# Exploring a nanobody's interface with a Pseudidiomarina protein

The surface this nanobody covers is a patchwork of helices, strands and loops, where acidic side chains lie alongside glutamines and small nonpolar residues. It belongs to the target, an Fe-S metabolism associated domain-containing protein from Pseudidiomarina.

Target sequence: MGGREQRMRFLVQQAATLPTFSAVERDMAQEVFGCEARVWLLLNLRPDDTAEDSIEVRFDSESRVVKGLLALIQQAVDGASAQQVADYDLDAHLAALGLTDFVSSSRRNGLRAAVTLLKESAARPG

Starting nanobody: QVQLVESGGGLVQAEGSLRLSCLVSGDVFSLKMLGWYRQAPGKQREFVARILPLGSTAYADSVRGRFTISKDNSKKTLYLQMGSLQPEDTAVYYCRLGATRSYWGQGTQVTVSS

Folding the sequences together gives this model.
């Protein structure tokens, strides 16, 4: 049985790869507005001392399906430079995974809001 | 278990070329960032190049235009094509998989003679 059920199982599996944020982490996180489910973003702009232009990206959400989609975004951009984050194309990514028509318009708008916040945050020093 | 094995290092004269390879075991090769780093004696390990899962690349300023990072997902192999090599490029080169949780290779020595 392929199609919708297989894609849902894939997203649930991806959601399982993201640890749930602690209460402290959620207090430190930026919340993404415009999403039906709550979505949080944490950035670390220089996670080690290599003097590298590199960004640690972590997401969380209270929706398992949204969290699965965020896990795919996180994997694609974790460790990126600010310029690489700026160039990230969510729609192209969803198309490459065969998820364009699977994701509802409401969820897609929420993901766009999350990516917009990510790009804005990555472009600022602090 | 994820393992990374570098190869292709050696001794080369200035202005020469080398191609480094990094074979990665495990299912995560195509899903995470891959990168090359280097460490000269007495110095901190420094970033050289990075390629993201979707193919976007970034380079340290010191190697931009001379080095090219690439990957082959079917072979689970990361590459670094190094051209116009200078003595300052002499270092142990390491490959890295992942950012938040990363795995490192053992390194391969590159020595550029003047």
């Amino acid at each position: 049985m392929g199609g919708r059920e297989q894609r849902m199982r894939f997203l649930v599996q991806q959601a399982a790869t993201l640890p749930t944020f602690s209460a402290v982490e959620r207090d430190m996180a930026q919340e993404v507005f415009g999403c039906e489910a709550r979505v949080w973003l944490l950035l670390n702009l220089r996670p080690d001392d290599t003097a590298e232009d590199s960004i640690e990206v972590r997401f969380d959400s209270e929706s398992r399906v949204v969290k699965g989609l965020l896990a795919l975004i996180q994997q694609a951009v974790d460790g990126a430079s600010a310029q690489q984050v700026a160039d990230y194309d969510l729609d192209a990514h969803l198309a490459a995974l065969g998820l364009t028509d699977f994701v509802s318009s409401s969820r897609r708008n929420g993901l766009r809001a999350a990516v917009t916040l990510l790009k804005e945050s990555a472009a600022r020093p602090g | 278990q994820v393992q990374l094995v570098e190869s292709g290092g050696g001794l080369v004269q200035a202005e020469g070329s080398l191609r480094l390879s990094c074979l990665v075991s495990g299912d995560v090769f195509s899903l995470k960032m891959l990168g090359w780093y280097r460490q000269a004696p007495g110095k901190q390990r420094e970033f050289v190049a990075r390629i993201l899962p979707l193919g976007s690349t970034a380079y340290a300023d010191s190697v931009r235009g001379r080095f090219t990072i690439s990957k082959d997902n079917s072979k689970k192999t990361l590459y670094l094509q190094m051209g116009s090599l200078q003595p300052e490029d002499t270092a142990v080169y390491y490959c890295r998989l992942g950012a938040t949780r990363s795995y490192w290779g053992q390194g391969t020595q590159v020595t550029v003679s003047s």

Numbering runs sequentially along each chain and follows no antibody scheme. All structures and binding changes come from a structure prediction model and its assessment of each interface, so none is measured. Each design is built from and compared with the best so far, called the reference.

## 1. L54S

Problem: In the binder's CDR2 loop, L54 rests against target Y88 and H93. What happens with a small, polar serine?

Solution: Computed binding goes down. S54 has no lasting contact with the target, although binder T100 now touches target R58. Serine probably leaves the two rings uncovered.

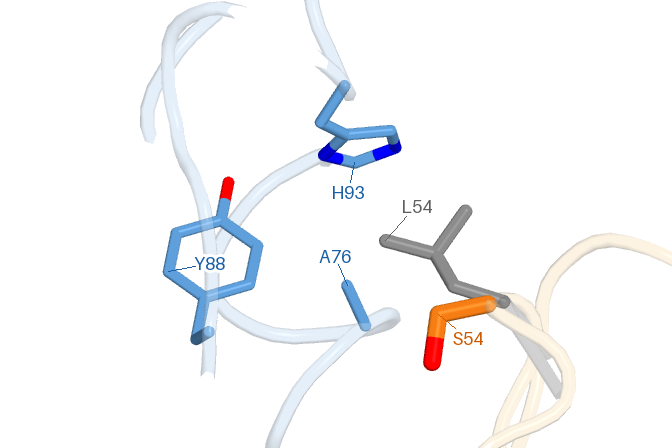
L54S near target A76, Y88 and H93, with the old side chain gray, the new one orange and target residues blue. The close-ups each come from a single predicted structure, whose polar contacts are dashed; the text counts only contacts that most of the models share.

## 2. L54V

Problem: Valine is nonpolar like leucine, but shorter. How does it fare in place of binder L54, against target Y88 and H93?

Solution: The design ranks about the same, and the reference stays. V54 touches only H93, and binder S56 loses a hydrogen bond to target Q84. The remaining nonpolar contact may be enough.

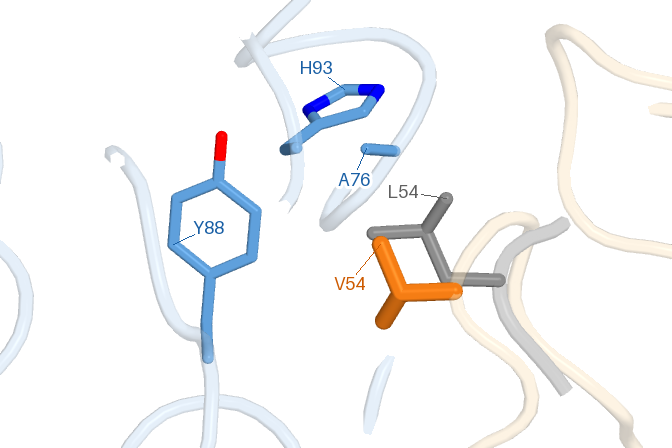
L54V beside target A76, Y88 and H93.

## 3. R96N

Problem: Binder R96, in CDR3, forms salt bridges with target D48 and E52. What does neutral asparagine do here?

Solution: It ranks lower. N96 makes no stable contact, and binder Y37 and R50 lose interactions, while binder M33 settles against target V77, G79 and A80. Losing a long, positive side chain beside two acids is the likely cost.

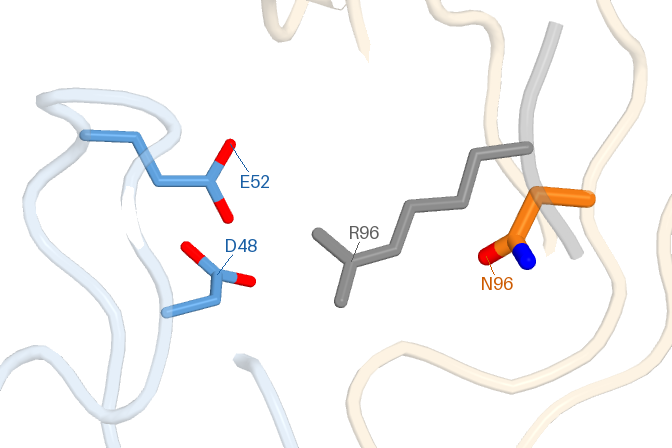
R96N with target D48 and E52.

## 4. L52F

Problem: Binder L52, in CDR2, lies against target A80 and Q84. What follows if it becomes phenylalanine?

Solution: Computed binding is essentially unchanged, so leucine stays. The ring keeps both contacts and adds target G79, but binder R50 loses its packing there and framework Y37 lets go of target E52. Gains and losses may cancel.

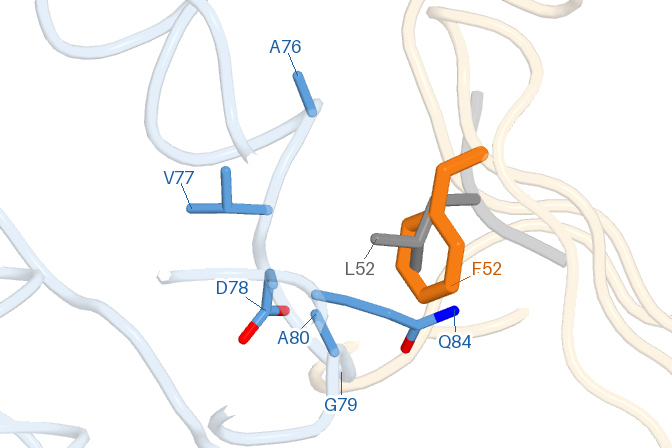
L52F among target G79, A80 and Q84.

## 5. R96K

Problem: Binder R96 pairs with target D48 and E52. How does lysine, the other strongly basic residue, compare?

Solution: The two rank about level, and the reference is retained. K96 only grazes D48. Since asparagine ranks lower, positive charge near these acids may matter more than the particular salt bridges.

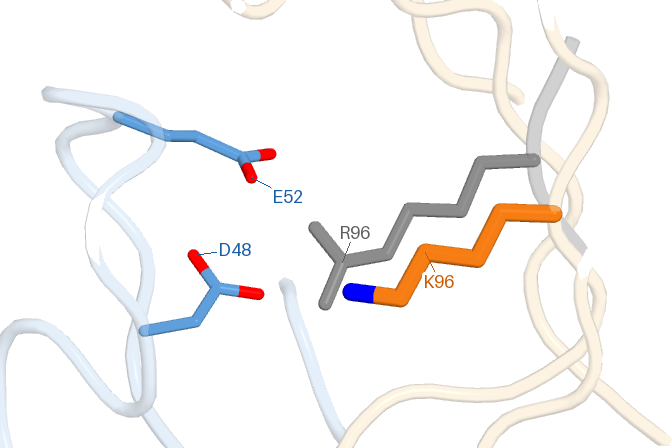
R96K with target D48 and E52.

## 6. M33R

Problem: Binder M33, in CDR1, just brushes target D78. What comes of placing arginine near this acidic surface?

Solution: Computed binding falls. R33 forms a salt bridge with target E52 and both touches target G79 and hydrogen-bonds to its backbone, while binder R50 loses its packing on G79. The new arginine may compete for partners that R50 already uses.

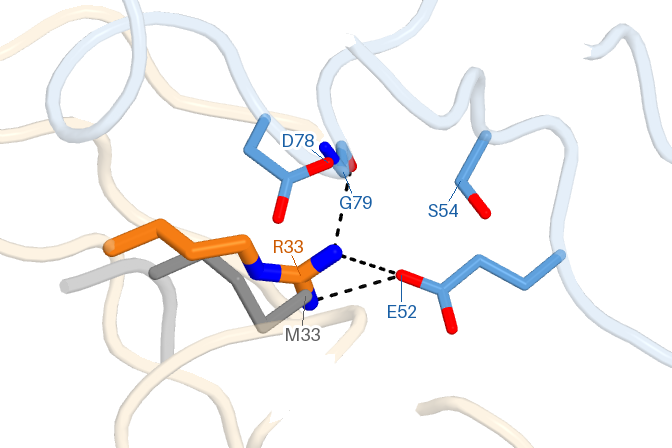
M33R near target E52, D78 and G79.

## 7. L54P

Problem: What if binder L54, which leans on target Y88 and H93, becomes a rigid proline?

Solution: The design ranks lower. P54 keeps both partners and adds target A76, and binder R50 gains packing on target Q84, but binder R96 loses its salt bridge to target E52. Proline's backbone restriction may outweigh the added contacts.

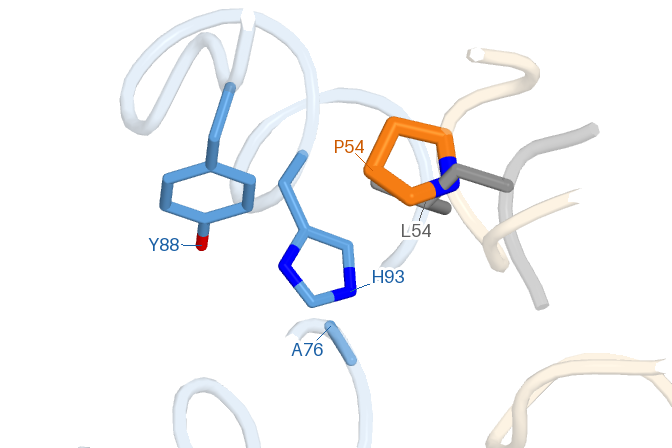
L54P beside target A76, Y88 and H93.

## 8. L54Y

Problem: Binder L54 meets the rings of target Y88 and H93. How does tyrosine, with a ring of its own, perform?

Solution: Computed binding drops sharply. Y54 touches the same pair, and the salt bridge from binder R96 to target E52 disappears. The contacts do not explain so large a fall, though the ring may be too bulky.

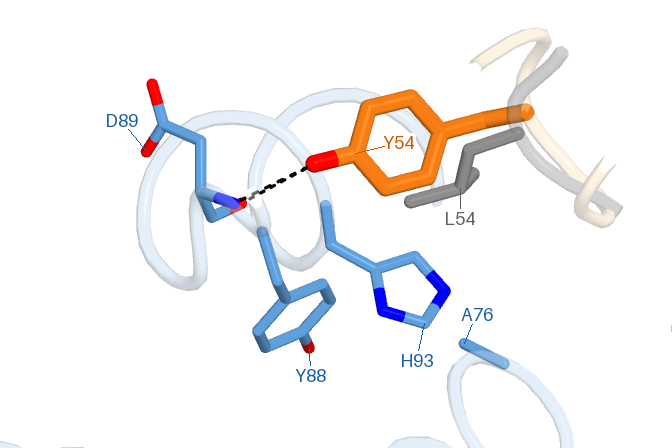
L54Y with target Y88, D89 and H93.

## 9. P53V and L54Y

Problem: Binder P53 sits on target A76, and L54 on target Y88 and H93. What happens when they become valine and tyrosine together?

Solution: This design ranks far lower. The binder cannot be placed reliably, leaving its contacts uncertain. L54Y alone already causes a large drop, so the effect of P53V is unknown.

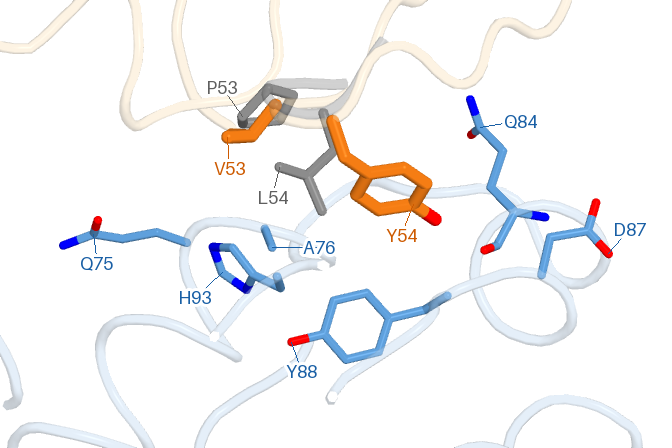
P53V and L54Y near target A76, Y88 and H93.

## 10. A99T

Problem: Binder A99, in CDR3, touches target D78. What does threonine's larger, hydroxyl-bearing side chain change?

Solution: Computed binding goes down. T99 keeps the contact and hydrogen-bonds to D78, but neighbouring T100 loses its backbone hydrogen bond to that residue. Binder Y37 and R96 also lose contacts with target E52. The branched side chain may shift the loop, costing more than its new bond supplies.

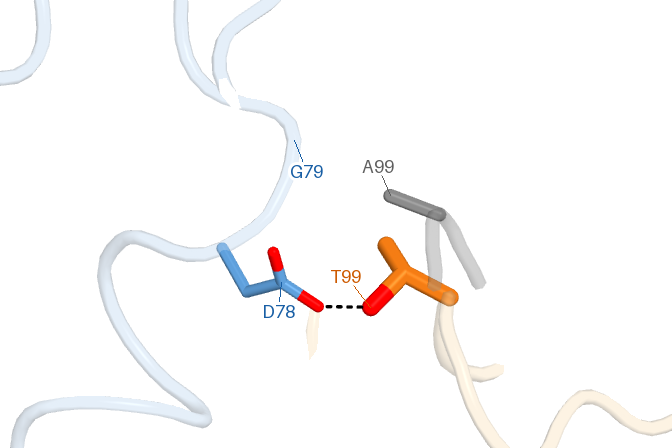
A99T beside target D78 and G79.

## 11. L52I

Problem: Binder L52 contacts target A80 and Q84. Does isoleucine, equal in size but branched nearer the backbone, make a difference?

Solution: It ranks higher and becomes the reference. I52 touches only Q84, while binder A58 gains packing on Q84 and binder S56 trades a hydrogen bond to Q84 for one to target D87. CDR2 may simply sit better. The salt bridge from binder R96 to target E52 is lost here too, so it appears dispensable.

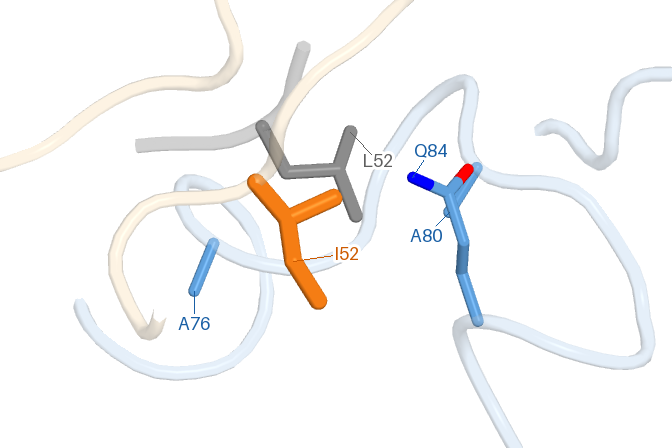
L52I with target A76, A80 and Q84.

## 12. I52H

Problem: Binder I52 now rests on target Q84. What is the effect of substituting histidine?

Solution: Computed binding falls steeply. H52 hydrogen-bonds to the backbone of target A76, but packing on Q84 is gone, along with the recently gained contacts of binder S56 and A58. Phenylalanine is tolerated in design 4, so polarity is a likelier cause than size.

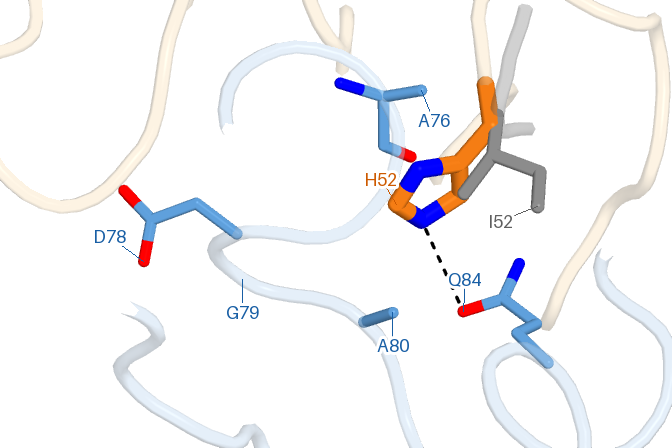
I52H among target A76, A80 and Q84.

## 13. K32Y

Problem: Binder K32, in CDR1, lies against Q75 on a target helix. How does tyrosine fare there?

Solution: Computed binding goes up, and K32Y joins L52I in the reference. Y32 both packs against Q75 and hydrogen-bonds to it, and binder M33 gains a backbone-to-backbone hydrogen bond with the same residue. The tyrosine plausibly seats CDR1 more closely on the helix.

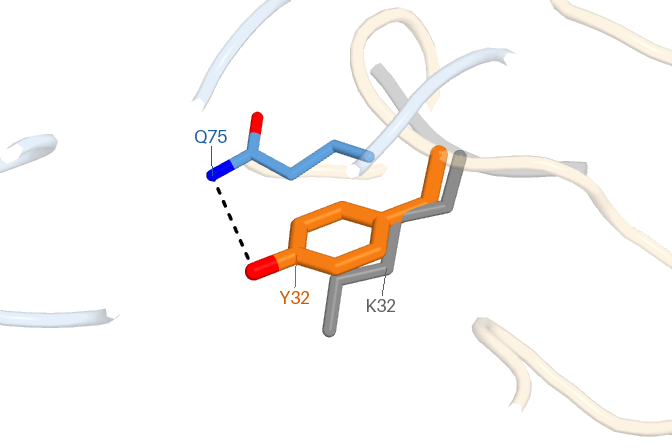
K32Y beside target Q75.

## 14. I52L and S102G

Problem: Binder I52 touches target Q84, while S102 in CDR3 has no persistent target contact. What results from restoring leucine at 52 and putting glycine at 102?

Solution: The pair ranks higher, and both substitutions enter the reference. L52 again reaches target A80 as well as Q84, and G102 makes no lasting contact. Glycine might ease the bend of CDR3, or leucine might suit the Y32 background, but neither is tested alone on this reference.

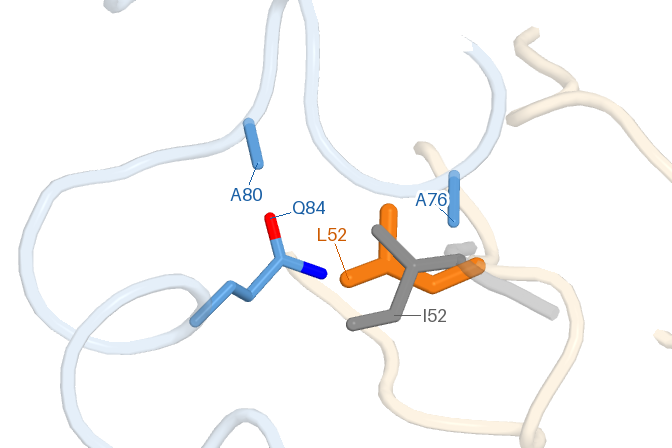
I52L with target A76, A80 and Q84.

## 15. L54P

Problem: In the current reference, binder L54 lies against target A92 and H93. How does proline do in this setting?

Solution: It ranks lower again. P54 contacts target Y88 and H93. Binder T100 gains a hydrogen bond to target E56, but binder Y32 loses its bond to target Q75. A decline in two backgrounds suggests that proline suits this loop position poorly.

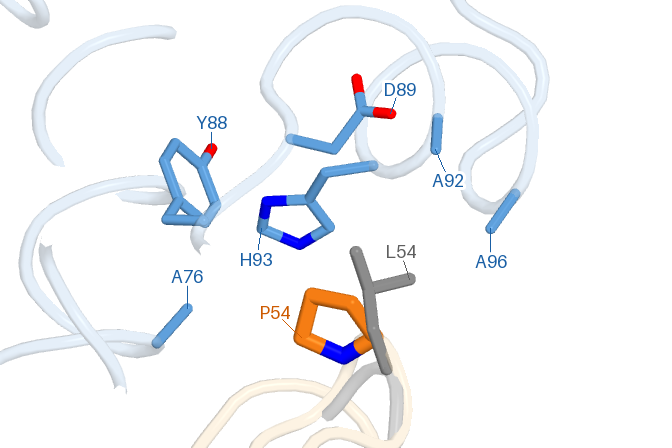
L54P near target Y88, A92 and H93.

## 16. L54I

Problem: What if binder L54, touching target A92 and H93, is exchanged for its isomer isoleucine?

Solution: Computed binding goes down. I54 keeps H93 but loses A92, so leucine's shape may fit this helix better. Valine, similarly branched, is tolerated in the starting design, so the preference may depend on the background.

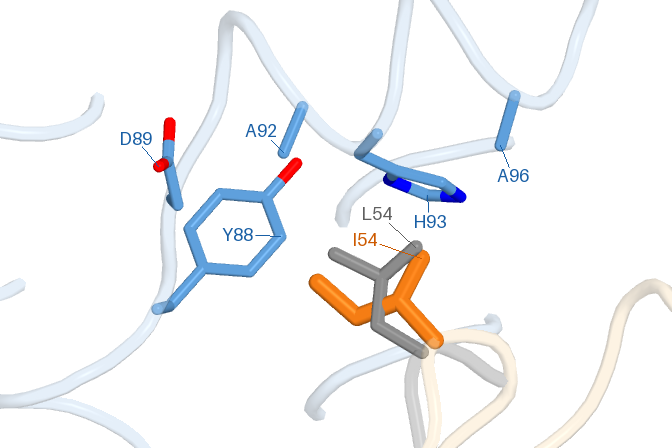
L54I beside target A92, H93 and A96.

## 17. L52R and L54N

Problem: Binder L52 covers target A80 and Q84, and L54 covers target A92 and H93. What happens with arginine and asparagine in their places?

Solution: The design ranks far lower, and no trustworthy arrangement of the complex emerges. Replacing two nonpolar contacts with charged and polar groups probably disrupts CDR2 packing, though the two effects cannot be separated.

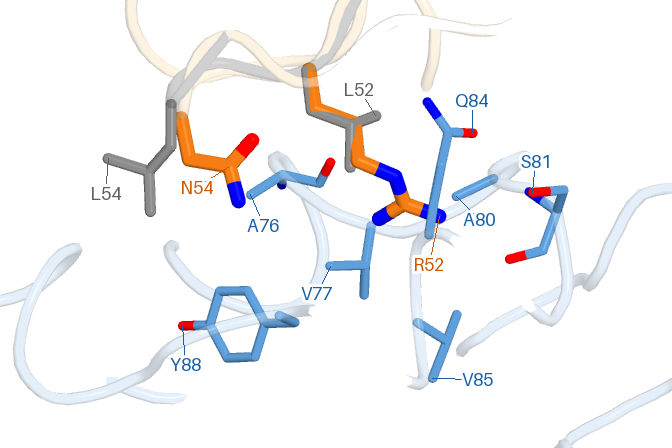
L52R and L54N laid onto the reference's pose, near target A80, Q84 and Y88.

## What does this target want from a binder?

The best overall is design 14, which ranks far higher than the start and has a confidently predicted interface. It carries K32Y and S102G, with position 52 back to leucine.

Final nanobody: QVQLVESGGGLVQAEGSLRLSCLVSGDVFSLYMLGWYRQAPGKQREFVARILPLGSTAYADSVRGRFTISKDNSKKTLYLQMGSLQPEDTAVYYCRLGATRGYWGQGTQVTVSS

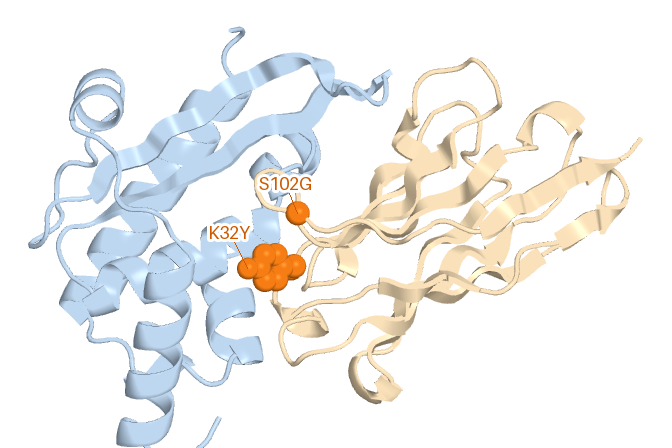
The final complex, with the target pale blue, the binder pale orange and the changes from the start, K32Y and S102G, as orange spheres.

The predictions favor a nonpolar stretch in CDR2, with binder L52 on target A80 and Q84, P53 on target A76, and L54 on target A92 and H93. Position 52 accepts leucine, isoleucine or phenylalanine, while nothing tried at 54 outranks leucine. Polar residues flank this stretch: binder R50 hydrogen-bonds to the backbone of target G79, and binder S56 to target Q84.

In CDR1, they favor tyrosine at 32, which holds target Q75 together with the backbone of binder M33. In CDR3, a small A99 is preferred, alongside T100 hydrogen-bonding to target D78. Binder L31, Y37, F47 and R101 complete the interface against target F10, T50, E52 and P19, respectively. Positive charge at binder position 96 is favored in the starting design, although R96 is not among the final contacts.

The predictions disfavor histidine at binder position 52, arginine at 33 and threonine at 99. At 54 they disfavor serine, proline and especially tyrosine, as well as isoleucine in the final background. A new hydrogen bond or salt bridge does not guarantee stronger computed binding, so it needs weighing against the contacts lost around it.